The starting design is a 119-residue nanobody (VHH), modelled against a patch of strands and loops on a cupin domain-containing protein from Myxococcota. All structures and binding outcomes described here are computed rather than measured.

Target sequence: MQIGHGPPSRRQAMFGGHGEVLVWDLLAGQPAAPFTSVLSCVLEAGGHVGRHVQQRDSEIVVGLTGCGEATVDGRAQPFGPGTVVFLPFRSTLELRNERADAPLRYLIVKATPAASEPKPAPARDDEPPER

Starting nanobody: EVQLQESGGGLVQAGGSLRLSCAASGRTSDINWYGWFRQAPGKEREFVAEIIVRFGITYYADSVKGRFTISRDNAKNTVYLQMNSLKPEDTAVYYCAARLRGGGGELYWGQGTQVTVSS

Predicted structure:
């Protein structure tokens, strides 16, 4: 698997935000339990991924380049190269690319929740399909 | 509903310094970001420097890094661009920009201030 290889999916205004997110699905359907997704993402300059709940998976988000803000369960923090954010099942994430002239690049790793966690809720309003 | 006014531009000899100011008014408590851009004759407007208000983090275009410094007065709605070691290629109209946290990502622009660097 190789970050940024091949054509991305293009998503607009994710979760009520604004701007474009480019998404590469690095697993591409390969079995990788307990991991359900590995995504390479680019949020355009000034872009905003709106607040959303982790409805199906726990998630790790790893900053690669750029500078932005991650808000986890309502608490904002800087997000950039080397930042690692853990999002347990049902936690919330909001992501902003603060830079005006540079993309925010990051990885998302999703995994099934621990067995002791409640089952995932049905999709909520404004949640786009995972793909 | 945010207004930006630049000042401090002028004519300066190469190697000299200038300090630009940008005063914000209106919904200033909602501003989460300021930037400086510049536009030389016949060229597109280009990024110069930015500051992320919540964290005080700054970034610069490669062409100005080490020579220009963006800063913000903690208690004020004013952003500065300190320009040192000026070169003729820095000649441009300099624009202040701001972005509101609650908006759709659009930039609010000042009217611009002319900087002319003579050789």
């Amino acid at each position: 698997m190789q970050i940024g290889h091949g054509p991305p999916s293009r998503r607009q205004a994710m979760f009520g935000g604004h701007g474009e997110v480019l998404v590469w699905d690095l697993l591409a359907g390969q079995p990788a339990a307990p991991f359900t997704s590995v995504l390479s993402c680019v949020l355009e300059a000034g872009g905003h991924v709106g607040r959303h709940v982790q409805q199906r998976d726990s998630e790790i988000v790893v900053g690669l380049t750029g500078c932005g803000e991650a808000t986890v369960d309502g608490r904002a923090q800087p997000f950039g190269p080397g930042t690692v954010v853990f999002l347990p099942f049902r936690s919330t994430l909001e992501l902003r690319n603060e830079r005006a002239d540079a993309p925010l690049r990051y990885l998302i790793v999703k995994a099934t929740p621990a067995a002791s966690e409640p089952k995932p809720a049905p999709a909520r309003d404004d949640e786009p399909p995972e793909r | 509903e945010v207004q930006l006014q630049e000042s401090g531009g002028g004519l300066v000899q190469a190697g000299g310094s200038l300090r630009l100011s940008c005063a914000a008014s209106g919904r200033t408590s909602d501003i989460n970001w300021y930037g400086w851009f510049r536009q030389a004759p016949g060229k597109e407007r280009e990024f110069v420097a930015e500051i992320i208000v919540r964290f005080g983090i700054t970034y610069y275009a490669d062409s100005v890094k080490g020579r220009f410094t963006i800063s913000r007065d903690n208690a004020k709605n004013t952003v500065y661009l300190q320009m040192n070691s000026l070169k003729p290629e820095d000649t441009a109209v300099y624009y202040c920009a701001a972005r509101l946290r609650g908006g759709g990502g659009e930039l609010y622009w000042g009217q611009g201030t002319q900087v002319t660097v003579s050789s």

Residues are numbered sequentially along each chain, not by an antibody scheme. The target loop from E98 to D101 meets the binder's W33 in CDR1, F47 in the framework, E50, I52 and Y59 in CDR2, and R99 in CDR3. Nearby, binder I57 and Y59 rest on target C67. On the adjoining strands, binder F55 covers target E69, Q77 and P78, while binder R54 and R101 form salt bridges with E69.

The first trial combines W33M in CDR1 with F55L in CDR2, and the pair is predicted to boost binding. Methionine keeps the contact with target A100 but gives up tryptophan's hydrogen bond to the E98 backbone. Leucine retains only target P78 from the surface that phenylalanine covers, and binder R99 loses its salt bridge to target E98. These losses do not explain the gain, and neither mutation can be credited alone. Both enter the baseline, the best design so far, on which each new trial builds.

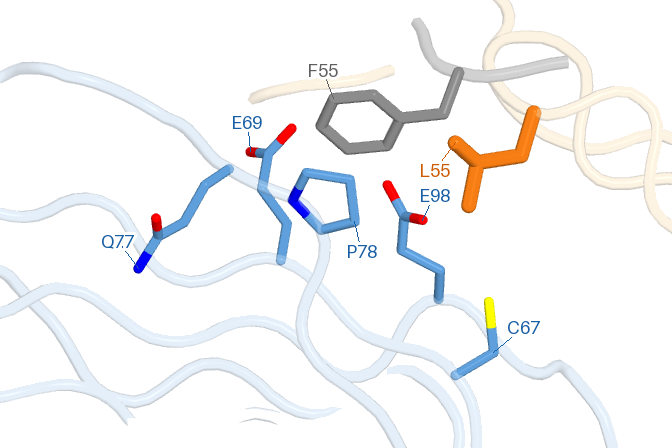
F55L near target C67, E69, Q77, P78 and E98, with the old side chain gray, the new one orange and the target's residues blue. Only one of the repeated predictions is pictured each time, with dashes for its possible hydrogen bonds; a bond that most other predictions lack is treated as absent in the text.

The binder bearing I52L in CDR2 is predicted to hold the target better than the baseline. Isoleucine touches only target E98, whereas leucine also reaches C67 and R99. The backbone hydrogen bond from binder R101 to target R96, present at the start, also returns. Since the two side chains are the same size, the benefit probably comes from shape, with leucine branching farther from the backbone. I52L is kept.

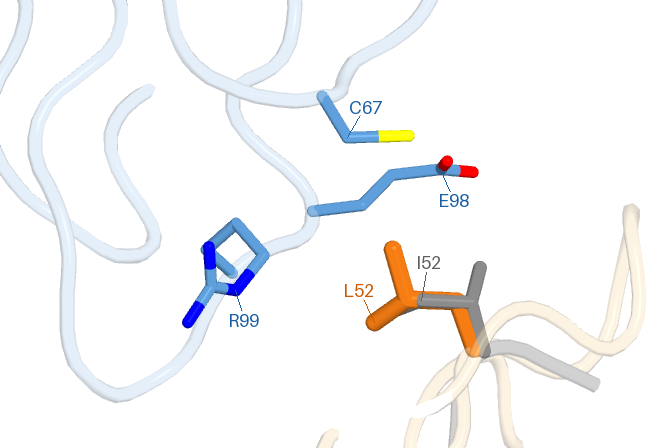
I52L beside target C67, E98 and R99.

With G103S in CDR3, the binder is expected to fall far short of the baseline. Glycine only grazes target H18, and serine finds no lasting contact. Binder R101 loses its backbone hydrogen bond to target R96, and binder Y59 leaves target C67. The loop may need a conformation that glycine adopts more easily, and G103 stays.

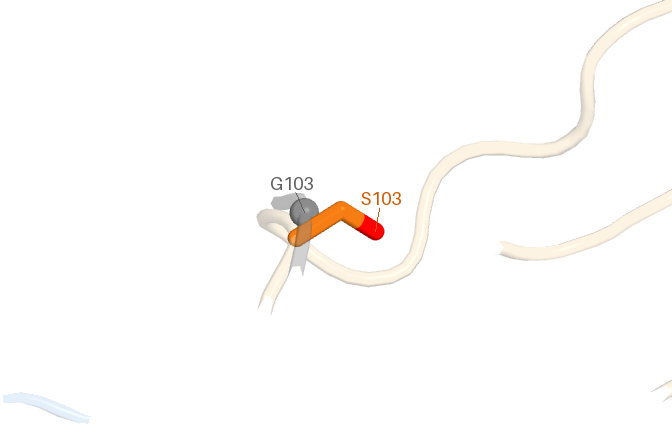
G103S, with no target residue close enough to be drawn.

The computed affinity of the CDR1 variant N32S comes out behind the baseline. Locally the change looks attractive: asparagine scarcely reaches target E98, while serine lies against it and forms a hydrogen bond. Binder R99 also regains its salbridge partner, target E98. However, binder L52 loses target C67, which may offset these gains. The mutation is not carried forward from this trial.

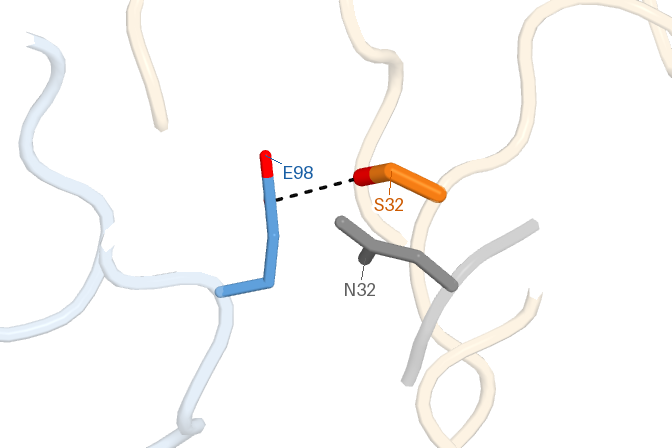
N32S beside target E98.

After N32V in CDR1 and L52F in CDR2, the predicted affinity is lower. Valine settles against target E98, and phenylalanine touches the same target residues as leucine, C67, E98 and R99. Among its neighbours, binder Y59 loses target C67 and binder E50 no longer packs against target A100. The larger ring may crowd CDR2, but its effect cannot be separated from that of valine. Both are discarded.

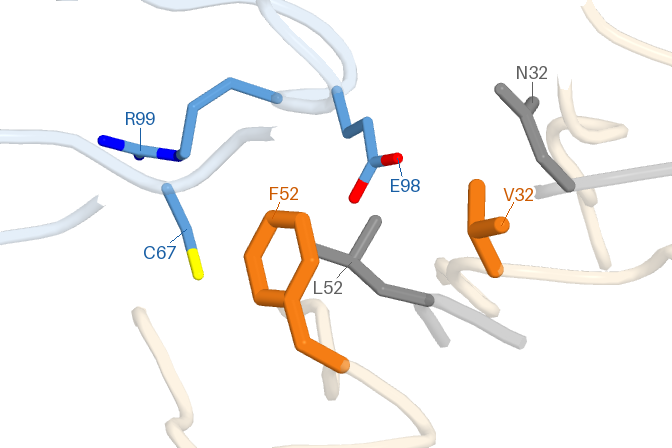
L52F and N32V with target C67, E98 and R99.

The next trial pairs Y34M in CDR1 with R101Y in CDR3, and is predicted to compromise binding severely. No reliable placement of the binder emerges, so only the old contacts can be interpreted. Binder Y34 has no stable contact with the target, whereas R101 forms a salt bridge with target E69 that neutral tyrosine cannot make. Either the lost charge or a disturbance of the nanobody around position 34 could be responsible. The baseline stands.

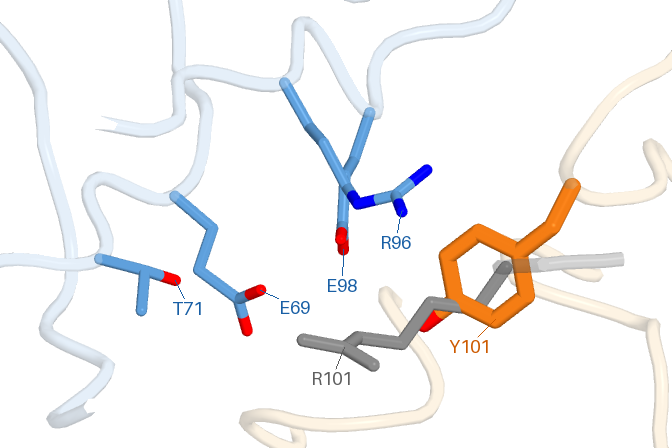
R101Y with target E69, T71, R96 and E98.

The binder bearing L55F and Y59I, both in CDR2, is modelled as binding better than the baseline. The restored phenylalanine extends from target P78 across E69, A76 and Q77, a strand surface that plausibly suits a flat ring. Isoleucine keeps tyrosine's contact with target R99 but not with C67. Elsewhere, binder N32 closes on target E98, and framework F37 meets target A100 and D101 as F47 leaves D101. The mutations are adopted together.

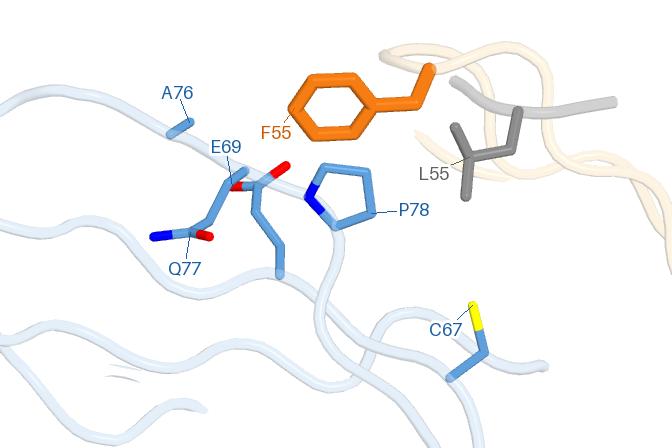
L55F among target C67, E69, A76, Q77 and P78.

With N32S placed on this new baseline, the binder is predicted to outbind it. Asparagine now already lies against target E98, and serine preserves that contact while adding a hydrogen bond, although binder R101 loses its backbone bond to target R96. Unlike in the earlier N32S trial, binder L52 stays on target C67. The same mutation thus has opposite outcomes depending on binder positions 55 and 59, perhaps because its hydrogen bond now comes at no cost to CDR2 packing. S32 is retained.

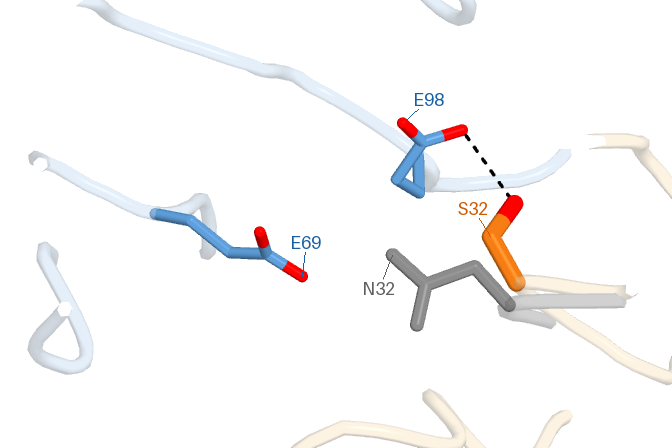
N32S with target E69 and E98.

The modelled affinity of the CDR2 variant I59E comes out behind the baseline. Glutamate might seem a natural partner for target R99, but it merely lies against it, as isoleucine does, without forming a salt bridge. Binder L52 also loses target C67, and binder I57 loses target P78. A partly buried, unpaired charge is a plausible cost, and I59 remains.

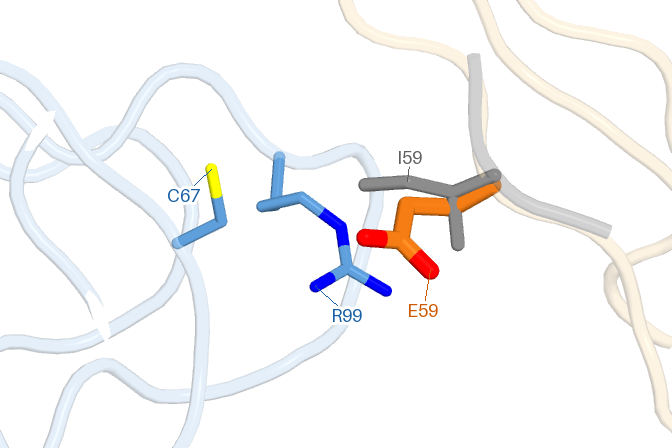
I59E beside target C67 and R99.

After R54D in CDR2 and G104N in CDR3, the computed affinity is much lower. Arginine lies on target E69 and A76 and forms a salt bridge with E69, whereas aspartate touches P78 instead. Position 104 trades a faint contact with target H18 for equally faint ones with H48, E94 and R96. The whole binder shifts, drawing its S32 off target E98 and its M33 off target A100. Charge reversal beside E69 is a likely cause, though the trial does not isolate it. Neither mutation is kept.

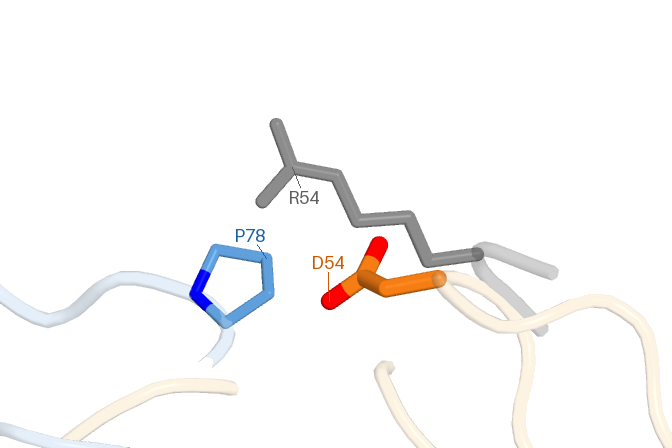
R54D near target P78, with the old binder laid onto the new pose.

On its own, F55I in CDR2 is predicted to weaken binding. Isoleucine still meets target E69 and P78 but does not reach A76 or Q77. With no other contacts changing, the result suggests that the breadth of the ring matters here, beyond hydrophobicity alone. F55 stays.

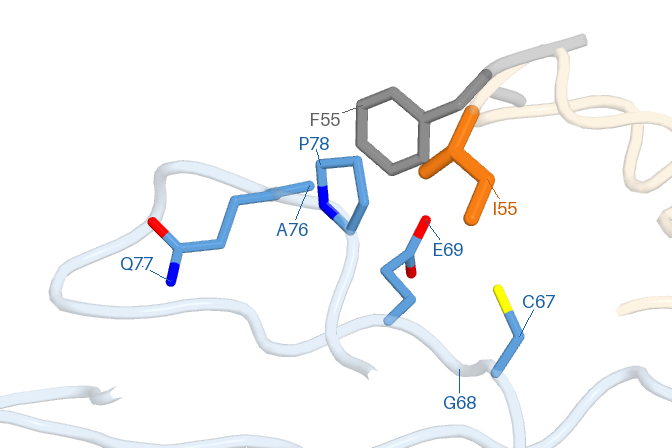
F55I among target C67, G68, E69, A76, Q77 and P78.

The binder bearing M33W in CDR1 and F55Y in CDR2 is expected to hold the target less well than the baseline. Tryptophan keeps methionine's contacts with target E98 and A100 and adds a hydrogen bond to the E98 backbone. Tyrosine adds one to target E69 but loses A76. Meanwhile, binder S32 no longer packs against target E98, and binder L52 and F37 lose target C67 and D101, respectively. The new bonds seem not to repay the disturbed packing, although either mutation could be responsible. Both are dropped.

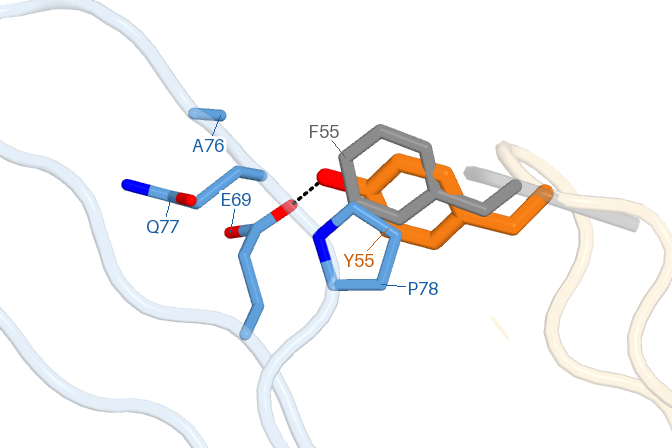
F55Y against target E69, A76, Q77 and P78.

With G105N in CDR3, the binder is predicted roughly to match the baseline. Glycine brushes target H18 and G46, while asparagine forms a hydrogen bond with target E44. At the edge of an interface, such a bond may do little more than replace one to water. The baseline is unchanged.

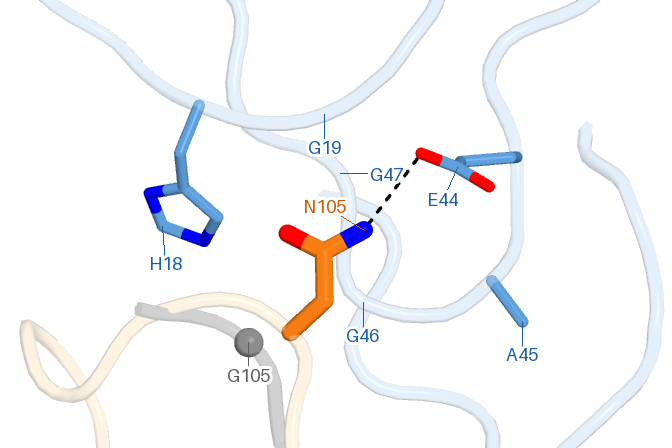
G105N near target H18, G19, E44, A45, G46 and G47.

For the variant combining F55I in CDR2 with G105T in CDR3, predicted affinity comes out behind the baseline. Threonine makes firmer contact than glycine, resting on target E44 and G46. Isoleucine again gives up target A76 and Q77, and binder L52 loses target C67. Since F55I is also unfavorable alone, the added CDR3 contacts apparently fail to compensate for it, and the pair is set aside.

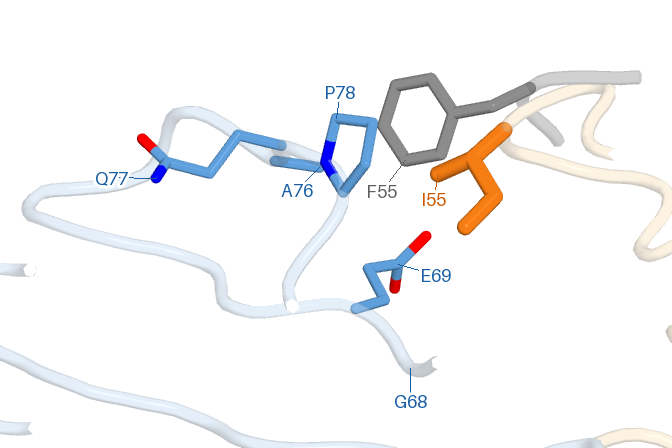
F55I with target G68, E69, A76, Q77 and P78.

After M33R in CDR1, the predicted affinity is far lower, and the binder has no dependable position on the target. Methionine fits against target E98 and A100. Arginine could in principle pair with E98, but its bulky, strongly hydrated end may be hard to accommodate beside A100. Without a reliable structure this remains conjecture, and M33 is kept.

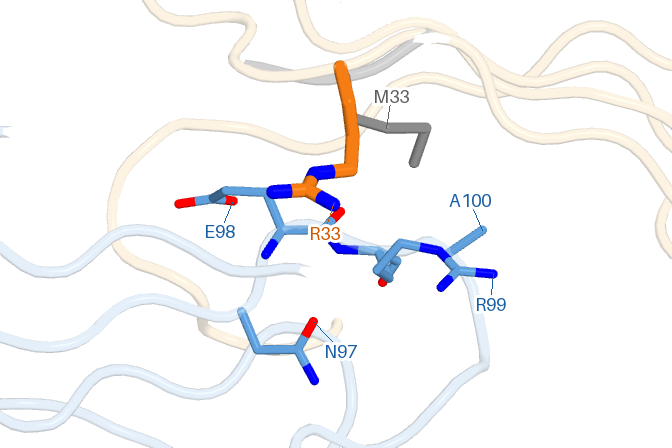
M33R near target N97, E98, R99 and A100, with the variant laid onto the earlier design's pose.

The best design overall is the one reached in the eighth trial. It carries N32S, W33M, I52L and Y59I, with position 55 returned to phenylalanine. Its interface is modelled with confidence, and it is predicted to bind far better than the starting nanobody.

Final nanobody: EVQLQESGGGLVQAGGSLRLSCAASGRTSDISMYGWFRQAPGKEREFVAEILVRFGITIYADSVKGRFTISRDNAKNTVYLQMNSLKPEDTAVYYCAARLRGGGGELYWGQGTQVTVSS

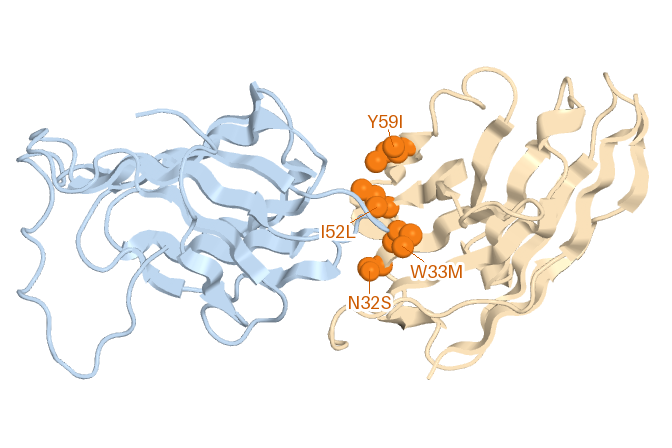
The whole final complex, with the target pale blue, the binder pale orange and the side chains that differ from the start as orange spheres.

Taken together, the predictions favor a binder that encloses the target's E98 to D101 loop while covering the neighbouring strands. At the loop, they favor leucine at binder position 52, spanning target C67 and R99, and uncharged, hydrophobic side chains such as methionine at 33 and isoleucine at 59. A small hydrogen-bonding serine at 32 suits target E98, provided the binder carries the F55 and I59 pair. On the strands, phenylalanine is the preferred cover at position 55 in this setting.

Complementary charges surround this packing, with binder R54 and R101 facing target E69, binder E50 facing target R99, and binder R99 facing target E98, although none is tested alone. The predictions argue against introducing charge at binder positions 33 and 59 or replacing the glycine at 103, and, less directly, against removing the arginines around target E69. They also give little reason to pursue extra hydrogen bonds at the rim, or any new contact that comes at the expense of binder L52 resting on target C67.